A nanobody against a Planctomycetia polyhydroxyalkanoic acid system protein

The surface this nanobody covers spans helices, strands and connecting loops of a polyhydroxyalkanoic acid system protein from Planctomycetia. It mixes lysines and an arginine with methionine, phenylalanine and alanine. All structures and outcomes here are computed rather than measured, with each effect judged at the predicted interface.

Target sequence: MPKVSVHVAHDKQPDDALAIVQPALEKTVRDFQGRDLEVDWQDTRGTFSFKSMAFTIKGHVAIQDEAVVVDIDLPFAAMMFKEKAEKALKKNISRAFEQA

Starting nanobody: QVQLVESGGGLAKPGGSLRLSCVATGTTISPHVMGWYRQAPGKDRELVAEIASSGATNYADSVKGRFTISRDDAKNAVYLQMSDLKSEDTAVYYCNIYIPSGDDDDPKVDSYWGQGTRVTVSS

In silico complex, binder last:
């Protein structure tokens, strides 16, 4: 199963990091014409899903003390987007922490 | 420049069938995801069906088992076979294509739309 995995360092408290990451995830979903994003947060861990371009995409986000980790499970038919999604996600999260 | 032209809409009775067509110019559809959306009066545009270059499909729950999306890359076209039509299917139907855009620093996907074709289902 192809996966997107992104790791971004941060220096924020967990609640602040969560508030920064949520909009960055939303922007990344919008950049890929995503819709119906749902995130189920349990403390500093979230499970999310959205639909994009004939695919249902699911993933996990974890806010750790010094980093944010996001994992996305891609169906094989969407493998051509793997590198673009990794770049966009990493960039949007990094920018969000830099501007916070 | 990318253009999508829908056709095949019209008047149908409940239980009837229609076949929508969408022909693209200005791009080759073969590497791209194509879709059909619809907008009923006073409602938001909603997804009906999508088809990837691999042939993978996604359907709205409201049309599963009644509508079939297909593509013919040689004709640069996507189709929507609509069966067992209901009054709730009355809408303007739009074809769309997703085309990657942006650059290495800011990758994105753009969506292009046709002008729409009207489907009316009425007894």
């Amino acid at each position: 199963m192809p996966k997107v995995s992104v790791h971004v360092a941060h220096d924020k408290q967990p609640d602040d990091a969560l508030a920064i990451v949520q909009p960055a995830l939303e922007k990344t979903v919008r950049d890929f014409q995503g819709r119906d994003l749902e995130v189920d947060w349990q403390d500093t861990r979230g499970t999310f899903s959205f639909k994009s371009m004939a695919f249902t995409i699911k993933g996990h986000v974890a806010i750790q003390d010094e980093a944010v980790v996001v994992d996305i499970d891609l169906p094989f038919a969407a493998m051509m987007f793997k590198e673009k999604a990794e770049k966009a996600l990493k960039k949007n999260i990094s920018r969000a922490f830099e501007q916070a | 420049q990318v253009q999508l032209v829908e056709s095949g809409g019209g008047l149908a009775k409940p239980g009837g069938s229609l076949r929508l067509s969408c022909v693209a110019t200005g791009t080759t559809i073969s590497p791209h995801v194509m879709g059909w959306y619809r907008q009923a009066p006073g409602k938001d545009r909603e997804l009906v069906a999508e088809i990837a270059s691999s042939g993978a499909t996604n359907y709205a729950d409201s049309v599963k088992g009644r509508f079939t999306i297909s593509r013919d890359d040689a004709k640069n076209a996507v189709y929507l076979q609509m069966s067992d039509l209901k009054s709730e299917d009355t809408a303007v139907y739009y074809c769309n294509i997703y085309i990657p855009s942006g650059d290495d620093d800011d990758p994105k996907v753009d969506s292009y739309w046709g002008q729409g074709t009207r489907v009316t289902v009425s007894s």

Numbering runs sequentially along each chain, without an antibody scheme. Substitutions are always in the binder, and each variant is built on and compared with the template, the best design so far.

Q: What happens with Ile51Leu in CDR2 and Tyr98Trp in CDR3?

A: The pair is computed to be strongly unfavorable, and no reliable pose emerges. Ile51 only grazes target Ala54, whereas Tyr98 rests against target Gln33 and Met53. The larger indole may fit poorly there, though either change could be responsible.

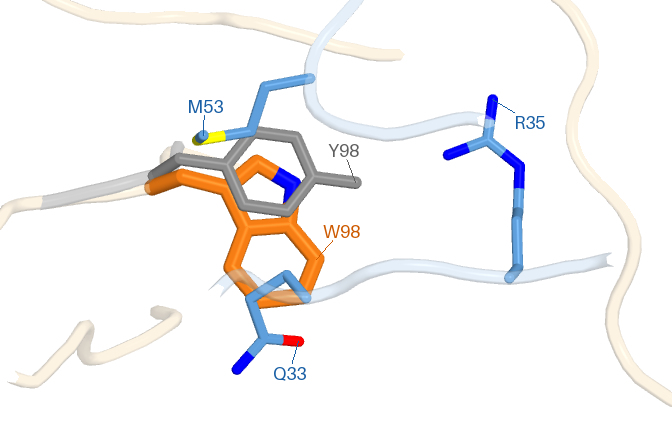
Tyr98Trp laid onto the template's pose, with the old side chain gray, the new one orange, and target Gln33, Arg35 and Met53 blue. In every panel, a dashed line is a polar contact in that particular model; a bond that most other predictions lack is treated as absent in the text.

Q: How do Glu50Met and Ala52Thr fare in CDR2?

A: They are predicted to destabilize the complex greatly, leaving its arrangement uncertain. Glu50 forms a salt bridge with target Arg35 and a hydrogen bond to the backbone of target Ala54, and methionine can replace neither. Threonine also adds bulk where Ala52 meets target Phe55.

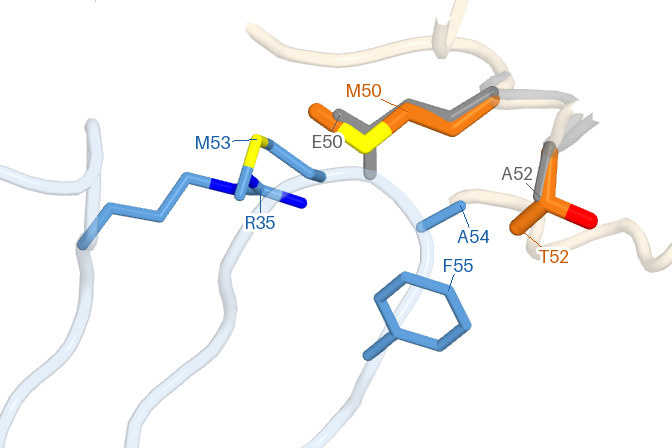
Glu50Met and Ala52Thr laid onto the template's pose, near target Arg35, Met53, Ala54 and Phe55.

Q: What about Ser54Val in CDR2 with Ser111Leu in CDR3?

A: This variant is computed to be favorable and becomes the template. Valine settles against target Ala77, which serine hardly reaches, and leucine keeps the contact with target Gln33. Added nonpolar surface is a plausible reason.

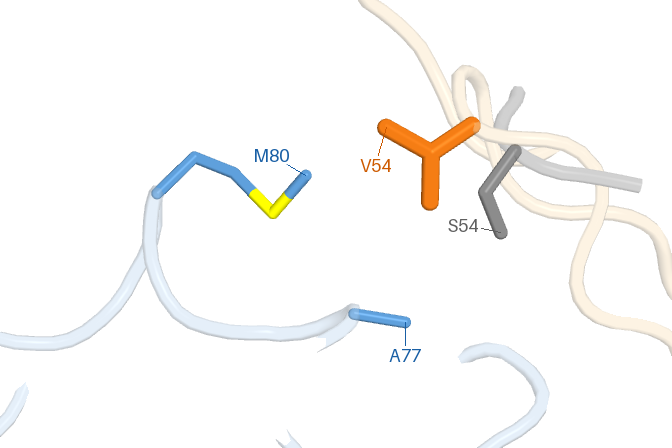
Ser54Val beside target Ala77 and Met80.

Q: What follows from Val54Ser and Leu111Ala?

A: The change is predicted to destabilize the complex. Ser54 has no lasting contact with the target, Ala111 only brushes target Gln33, and Glu50 loses its backbone hydrogen bond. Packing at one or both positions appears to matter.

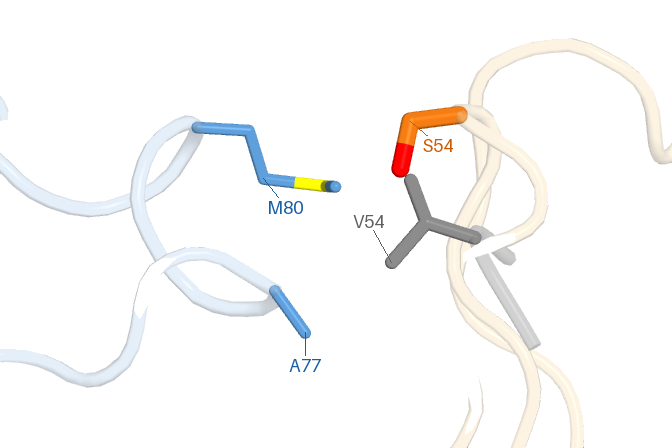
Val54Ser beside target Ala77 and Met80.

Q: What do Asn58Asp in CDR2 and Asp110Ser in CDR3 do?

A: Together they are predicted to stabilize the complex, and both are carried forward. Asp58 still lies against target Ala54 and adds salt bridges to target Arg35 and Lys51, while position 110 remains peripheral. The acid suits its basic neighbors, but its share of the gain is not isolated.

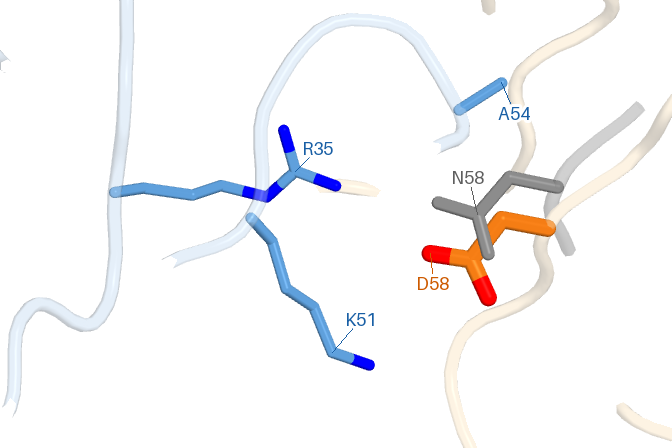
Asn58Asp with target Arg35, Lys51 and Ala54.

Q: How does CDR3 take Asp106Glu and Pro107Ala?

A: The result is computed to be unfavorable. Glu106 gains salt bridges to target Lys91 and Arg95, but where proline lies against target Lys84, Lys87 and Ala88, alanine reaches only Lys84. Losing the ring's packing and rigidity may outweigh the new charge pairs.

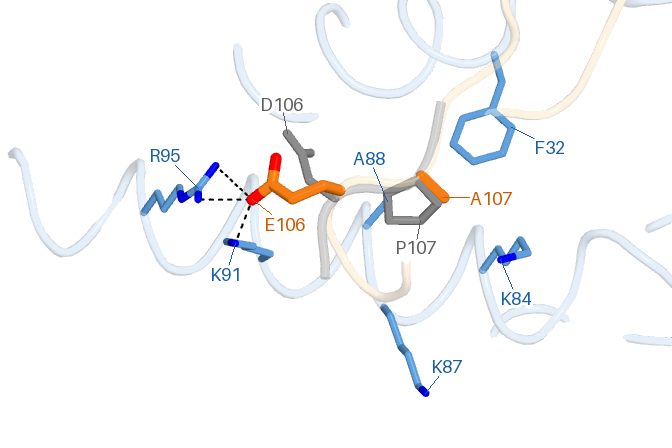
Asp106Glu and Pro107Ala with target Lys84, Lys87, Ala88, Lys91 and Arg95.

Q: What comes of Val33Phe in CDR1 with Tyr98Glu?

A: A large destabilization is predicted, with no dependable pose. Both original side chains touch target Met53. Phenylalanine may crowd it, while glutamate would put a charge beside its nonpolar chain.

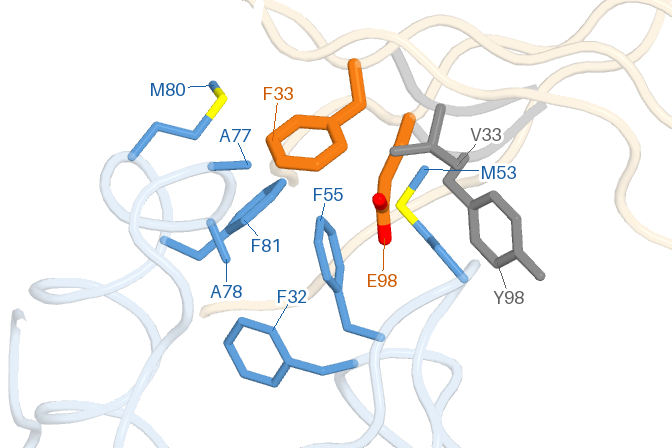
Val33Phe and Tyr98Glu near target Phe32, Met53, Phe55 and Phe81.

Q: And Ala56Thr in CDR2 with Ser110Phe?

A: These are computed to be favorable and join the template. Thr56 touches target Phe55 as alanine does, and Phe110 only skims target Gln33, so the local contacts explain little. Elsewhere, binder Ser101 gains a backbone hydrogen bond to target Lys84, and binder Asp106 pairs with target Lys91 and no longer sits near the like-charged target Asp31.

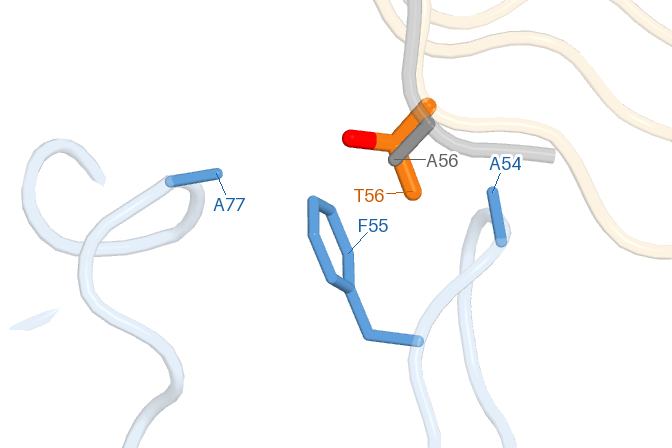
Ala56Thr with target Ala54, Phe55 and Ala77.

Q: What is the effect of Tyr98Phe and Phe110Pro?

A: The variant is predicted to destabilize the complex. Phe98 preserves tyrosine's packing and position 110 stays marginal, but binder Val109 no longer packs against target Gln33. Proline may constrain the neighboring backbone awkwardly.

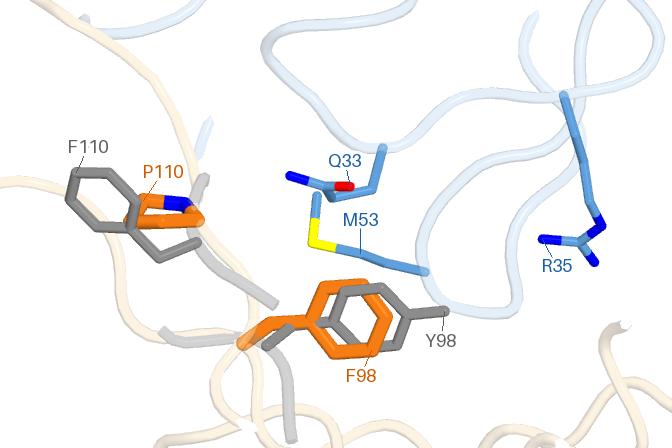
Tyr98Phe and Phe110Pro with target Gln33, Arg35 and Met53.

Q: How about Glu50Lys with Asp105Gln in CDR3?

A: This combination is computed to be highly unfavorable. Gln105 keeps the backbone hydrogen bond to target Lys91, but Lys50 loses the salt bridge to target Arg35. Binder Val33, Leu47 and Ala52 also lose their packing on target Met53, Arg35 and Phe55, respectively. Charge reversal probably shifts the interface.

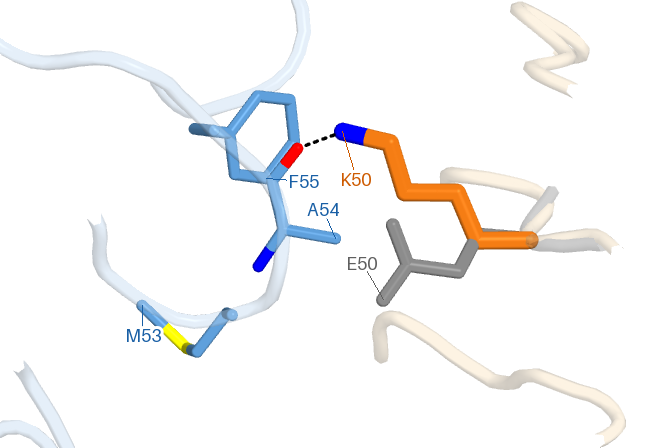
Glu50Lys with target Met53, Ala54 and Phe55, the old binder laid onto the new pose.

Q: What do Ser101Asp and Val109Thr bring to CDR3?

A: They are predicted to destabilize the complex severely. Asp101 loses serine's hydrogen bond with target Lys84. Thr109 retains valine's backbone hydrogen bonds to target Asp31 and Gln33, but brings a hydroxyl to the spot between target Phe32 and Met53. Burying that polar group may be costly even with the contacts intact.

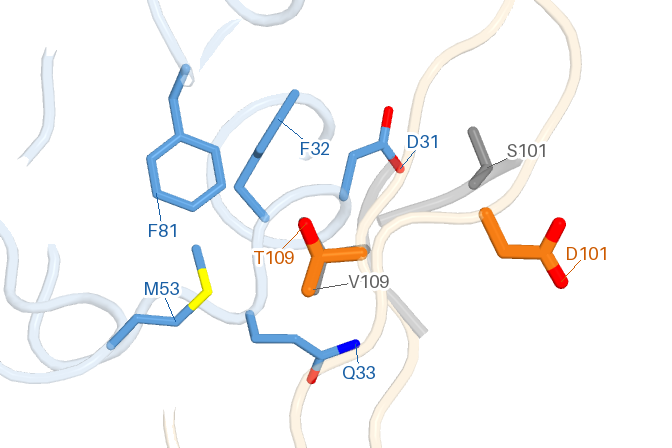
Ser101Asp and Val109Thr with target Asp31, Phe32, Gln33 and Met53.

Q: What happens when Tyr98Trp accompanies Asp106Glu?

A: The outcome is computed to be very unfavorable. Trp98 still meets target Gln33 and Met53, but binder Val109 loses contact with that methionine, and Glu106 fails to keep the salt bridge to target Lys91. Both tryptophan variants fare badly, hinting at crowding, although neither tests it alone.

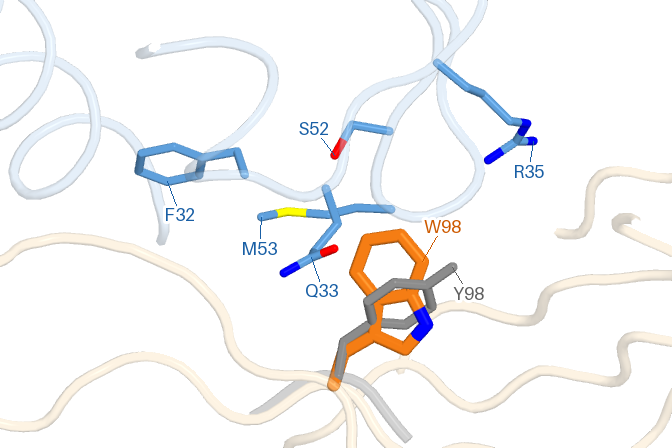
Tyr98Trp with target Phe32, Gln33, Arg35 and Met53.

Q: What about Tyr98His and Asp105Ser?

A: The pair is computed to be roughly neutral, so the template stays. His98 keeps target Gln33 but lets go of Met53. Ser105 preserves the hydrogen bond to target Lys91, as expected when the binder's backbone supplies it.

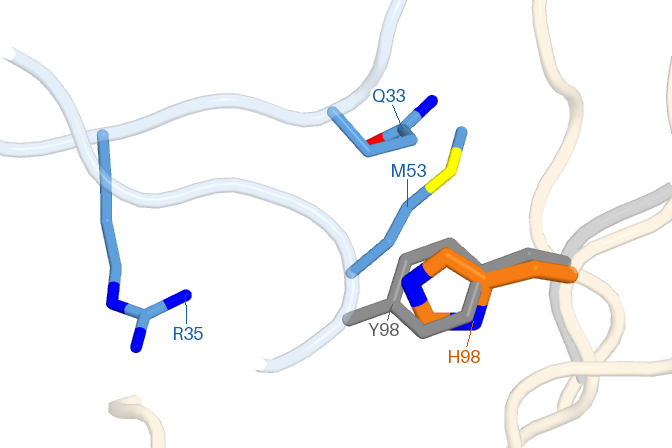
Tyr98His with target Gln33, Arg35 and Met53.

Q: How do Ser53Gly in CDR2 and Tyr98Lys compare with the template?

A: They are predicted to destabilize the complex. Glycine gives up a faint contact with target Met80 and may loosen the loop. Lys98 still lies along target Gln33 and Met53, but replaces a ring with a flexible, positive chain near target Arg35.

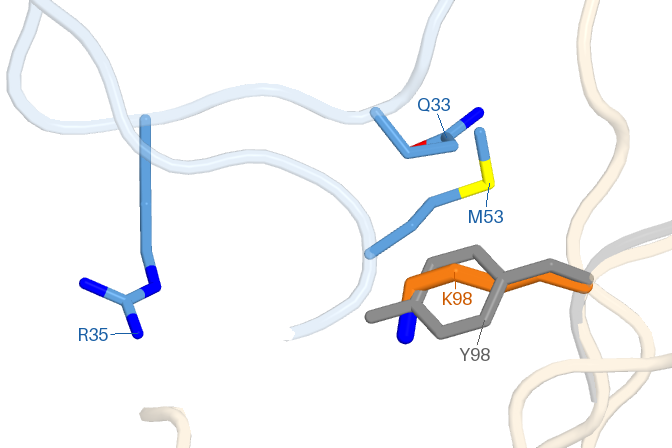
Tyr98Lys with target Gln33, Arg35 and Met53.

Q: What results from Glu50Tyr and Phe110Thr?

A: A strongly unfavorable effect is computed, and no trustworthy pose is found. Phe110 has little target contact to lose, whereas tyrosine cannot reproduce the Glu50 salt bridge to target Arg35. Every variant replacing Glu50 fares far worse, suggesting that this acid anchors the interface.

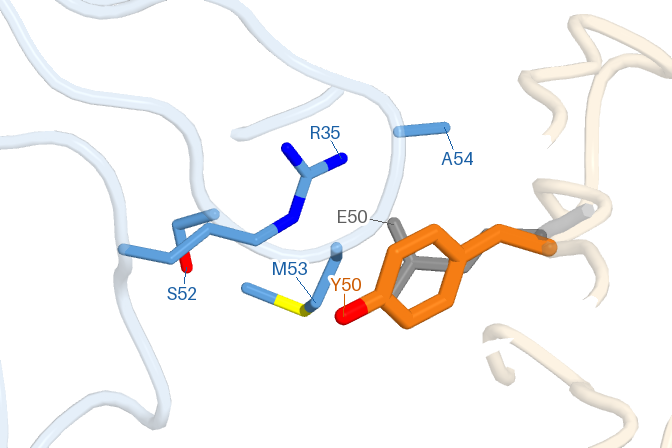
Glu50Tyr with target Arg35, Ser52, Met53 and Ala54.

Q: What do Val33Ser and Leu111Pro do?

A: They are predicted to stabilize the complex and enter the template. Ser33 stays against target Met53 and adds a hydrogen bond to its backbone, which binder Glu50 now bonds to as well. Pro111 maintains the packing on target Gln33. Satisfying the backbone's polar groups may outweigh the contacts lost by binder Thr56 and Ser101.

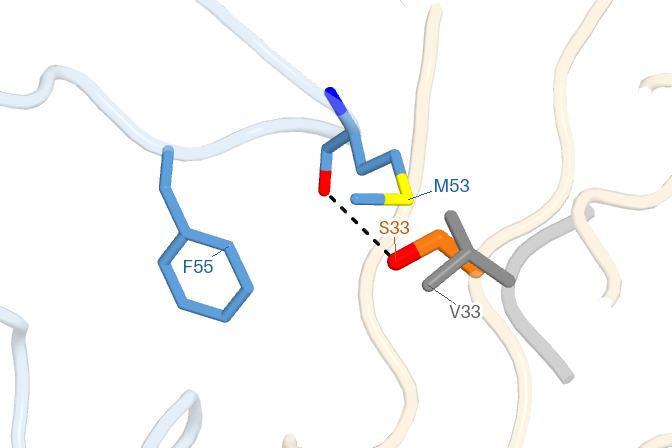
Val33Ser beside target Met53 and Phe55.

Q: How does Tyr98Phe fare alongside Phe110Tyr?

A: Essentially no change is predicted, and the template is kept. Phe98 covers target Gln33 and Met53 as before, and Tyr110 remains at the fringe. The hydroxyl at 98 seems dispensable, which points toward Pro110 as the liability in the earlier pairing.

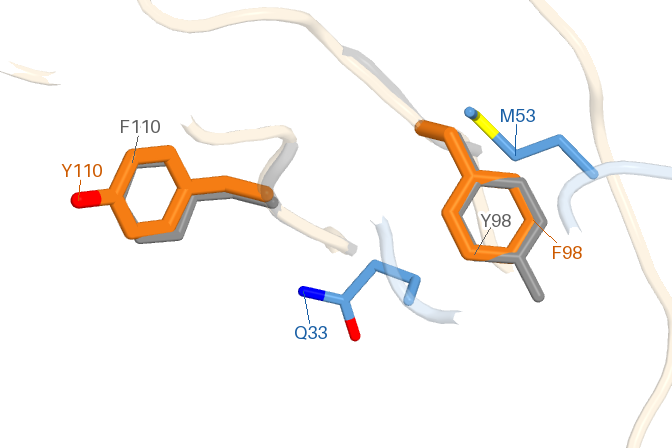
Tyr98Phe and Phe110Tyr with target Gln33 and Met53.

Q: What about Ser33Thr and Asp58Leu?

A: This variant is computed to be about neutral and is not adopted. Thr33 keeps the hydrogen bond to the backbone of target Met53. Leu58 gives up the salt bridges but packs against target Lys51 and Ala54, so nonpolar contact may compensate for charge pairing here.

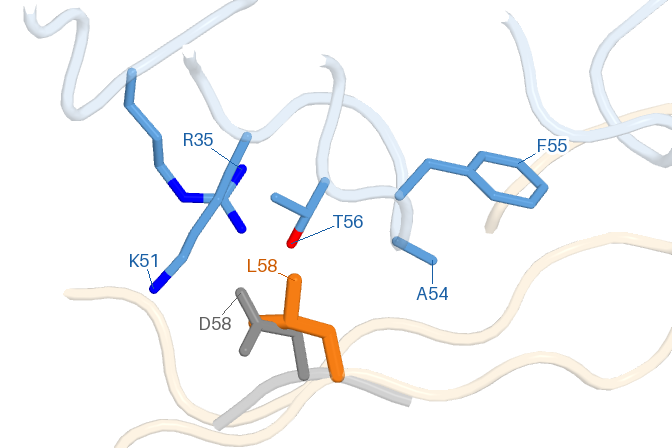
Asp58Leu with target Arg35, Lys51, Ala54 and Phe55.

The best design overall is the template carrying Val33Ser, Ser54Val, Ala56Thr, Asn58Asp, Asp110Phe and Ser111Pro. It is predicted to form a much more stable complex than the starting nanobody, with a confidently modelled interface.

Final sequence: QVQLVESGGGLAKPGGSLRLSCVATGTTISPHSMGWYRQAPGKDRELVAEIASVGTTDYADSVKGRFTISRDDAKNAVYLQMSDLKSEDTAVYYCNIYIPSGDDDDPKVFPYWGQGTRVTVSS

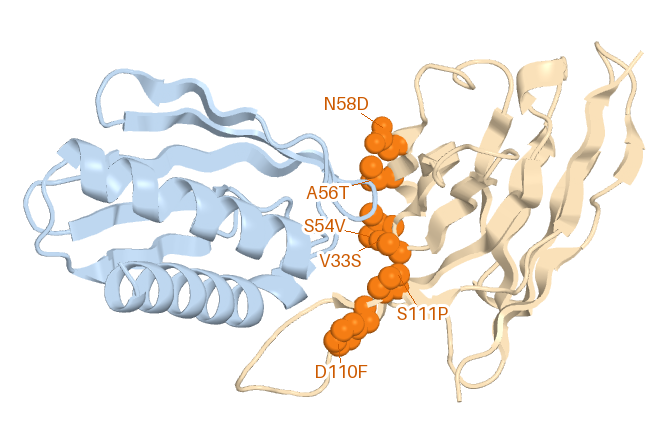
The final complex, with the target pale blue, the binder pale orange and side chains that differ from the start as orange spheres.

What does this target want from a binder? Since substitutions come in pairs, preferences at single positions are inferences. The predictions favor glutamate at binder position 50, facing target Arg35 and the backbone of Met53 and Ala54, with a small hydroxyl side chain at 33 bonding to the same stretch. They favor valine at 54 against target Ala77, and accept aspartate or leucine at 58 beside target Lys51.

In CDR3, they favor a single aromatic ring at 98 and proline or leucine at 111 against target Gln33, with nonpolar Val109 against target Phe32 and Met53. Pro107 and the aspartates before it suit the target helix bearing Lys84, Lys87 and Lys91. The predictions argue against replacing Glu50, a bulky ring at 33, tryptophan or a charge at 98, alanine at 107, proline at 110, and the pairing of an acid at 101 with a polar residue at 109.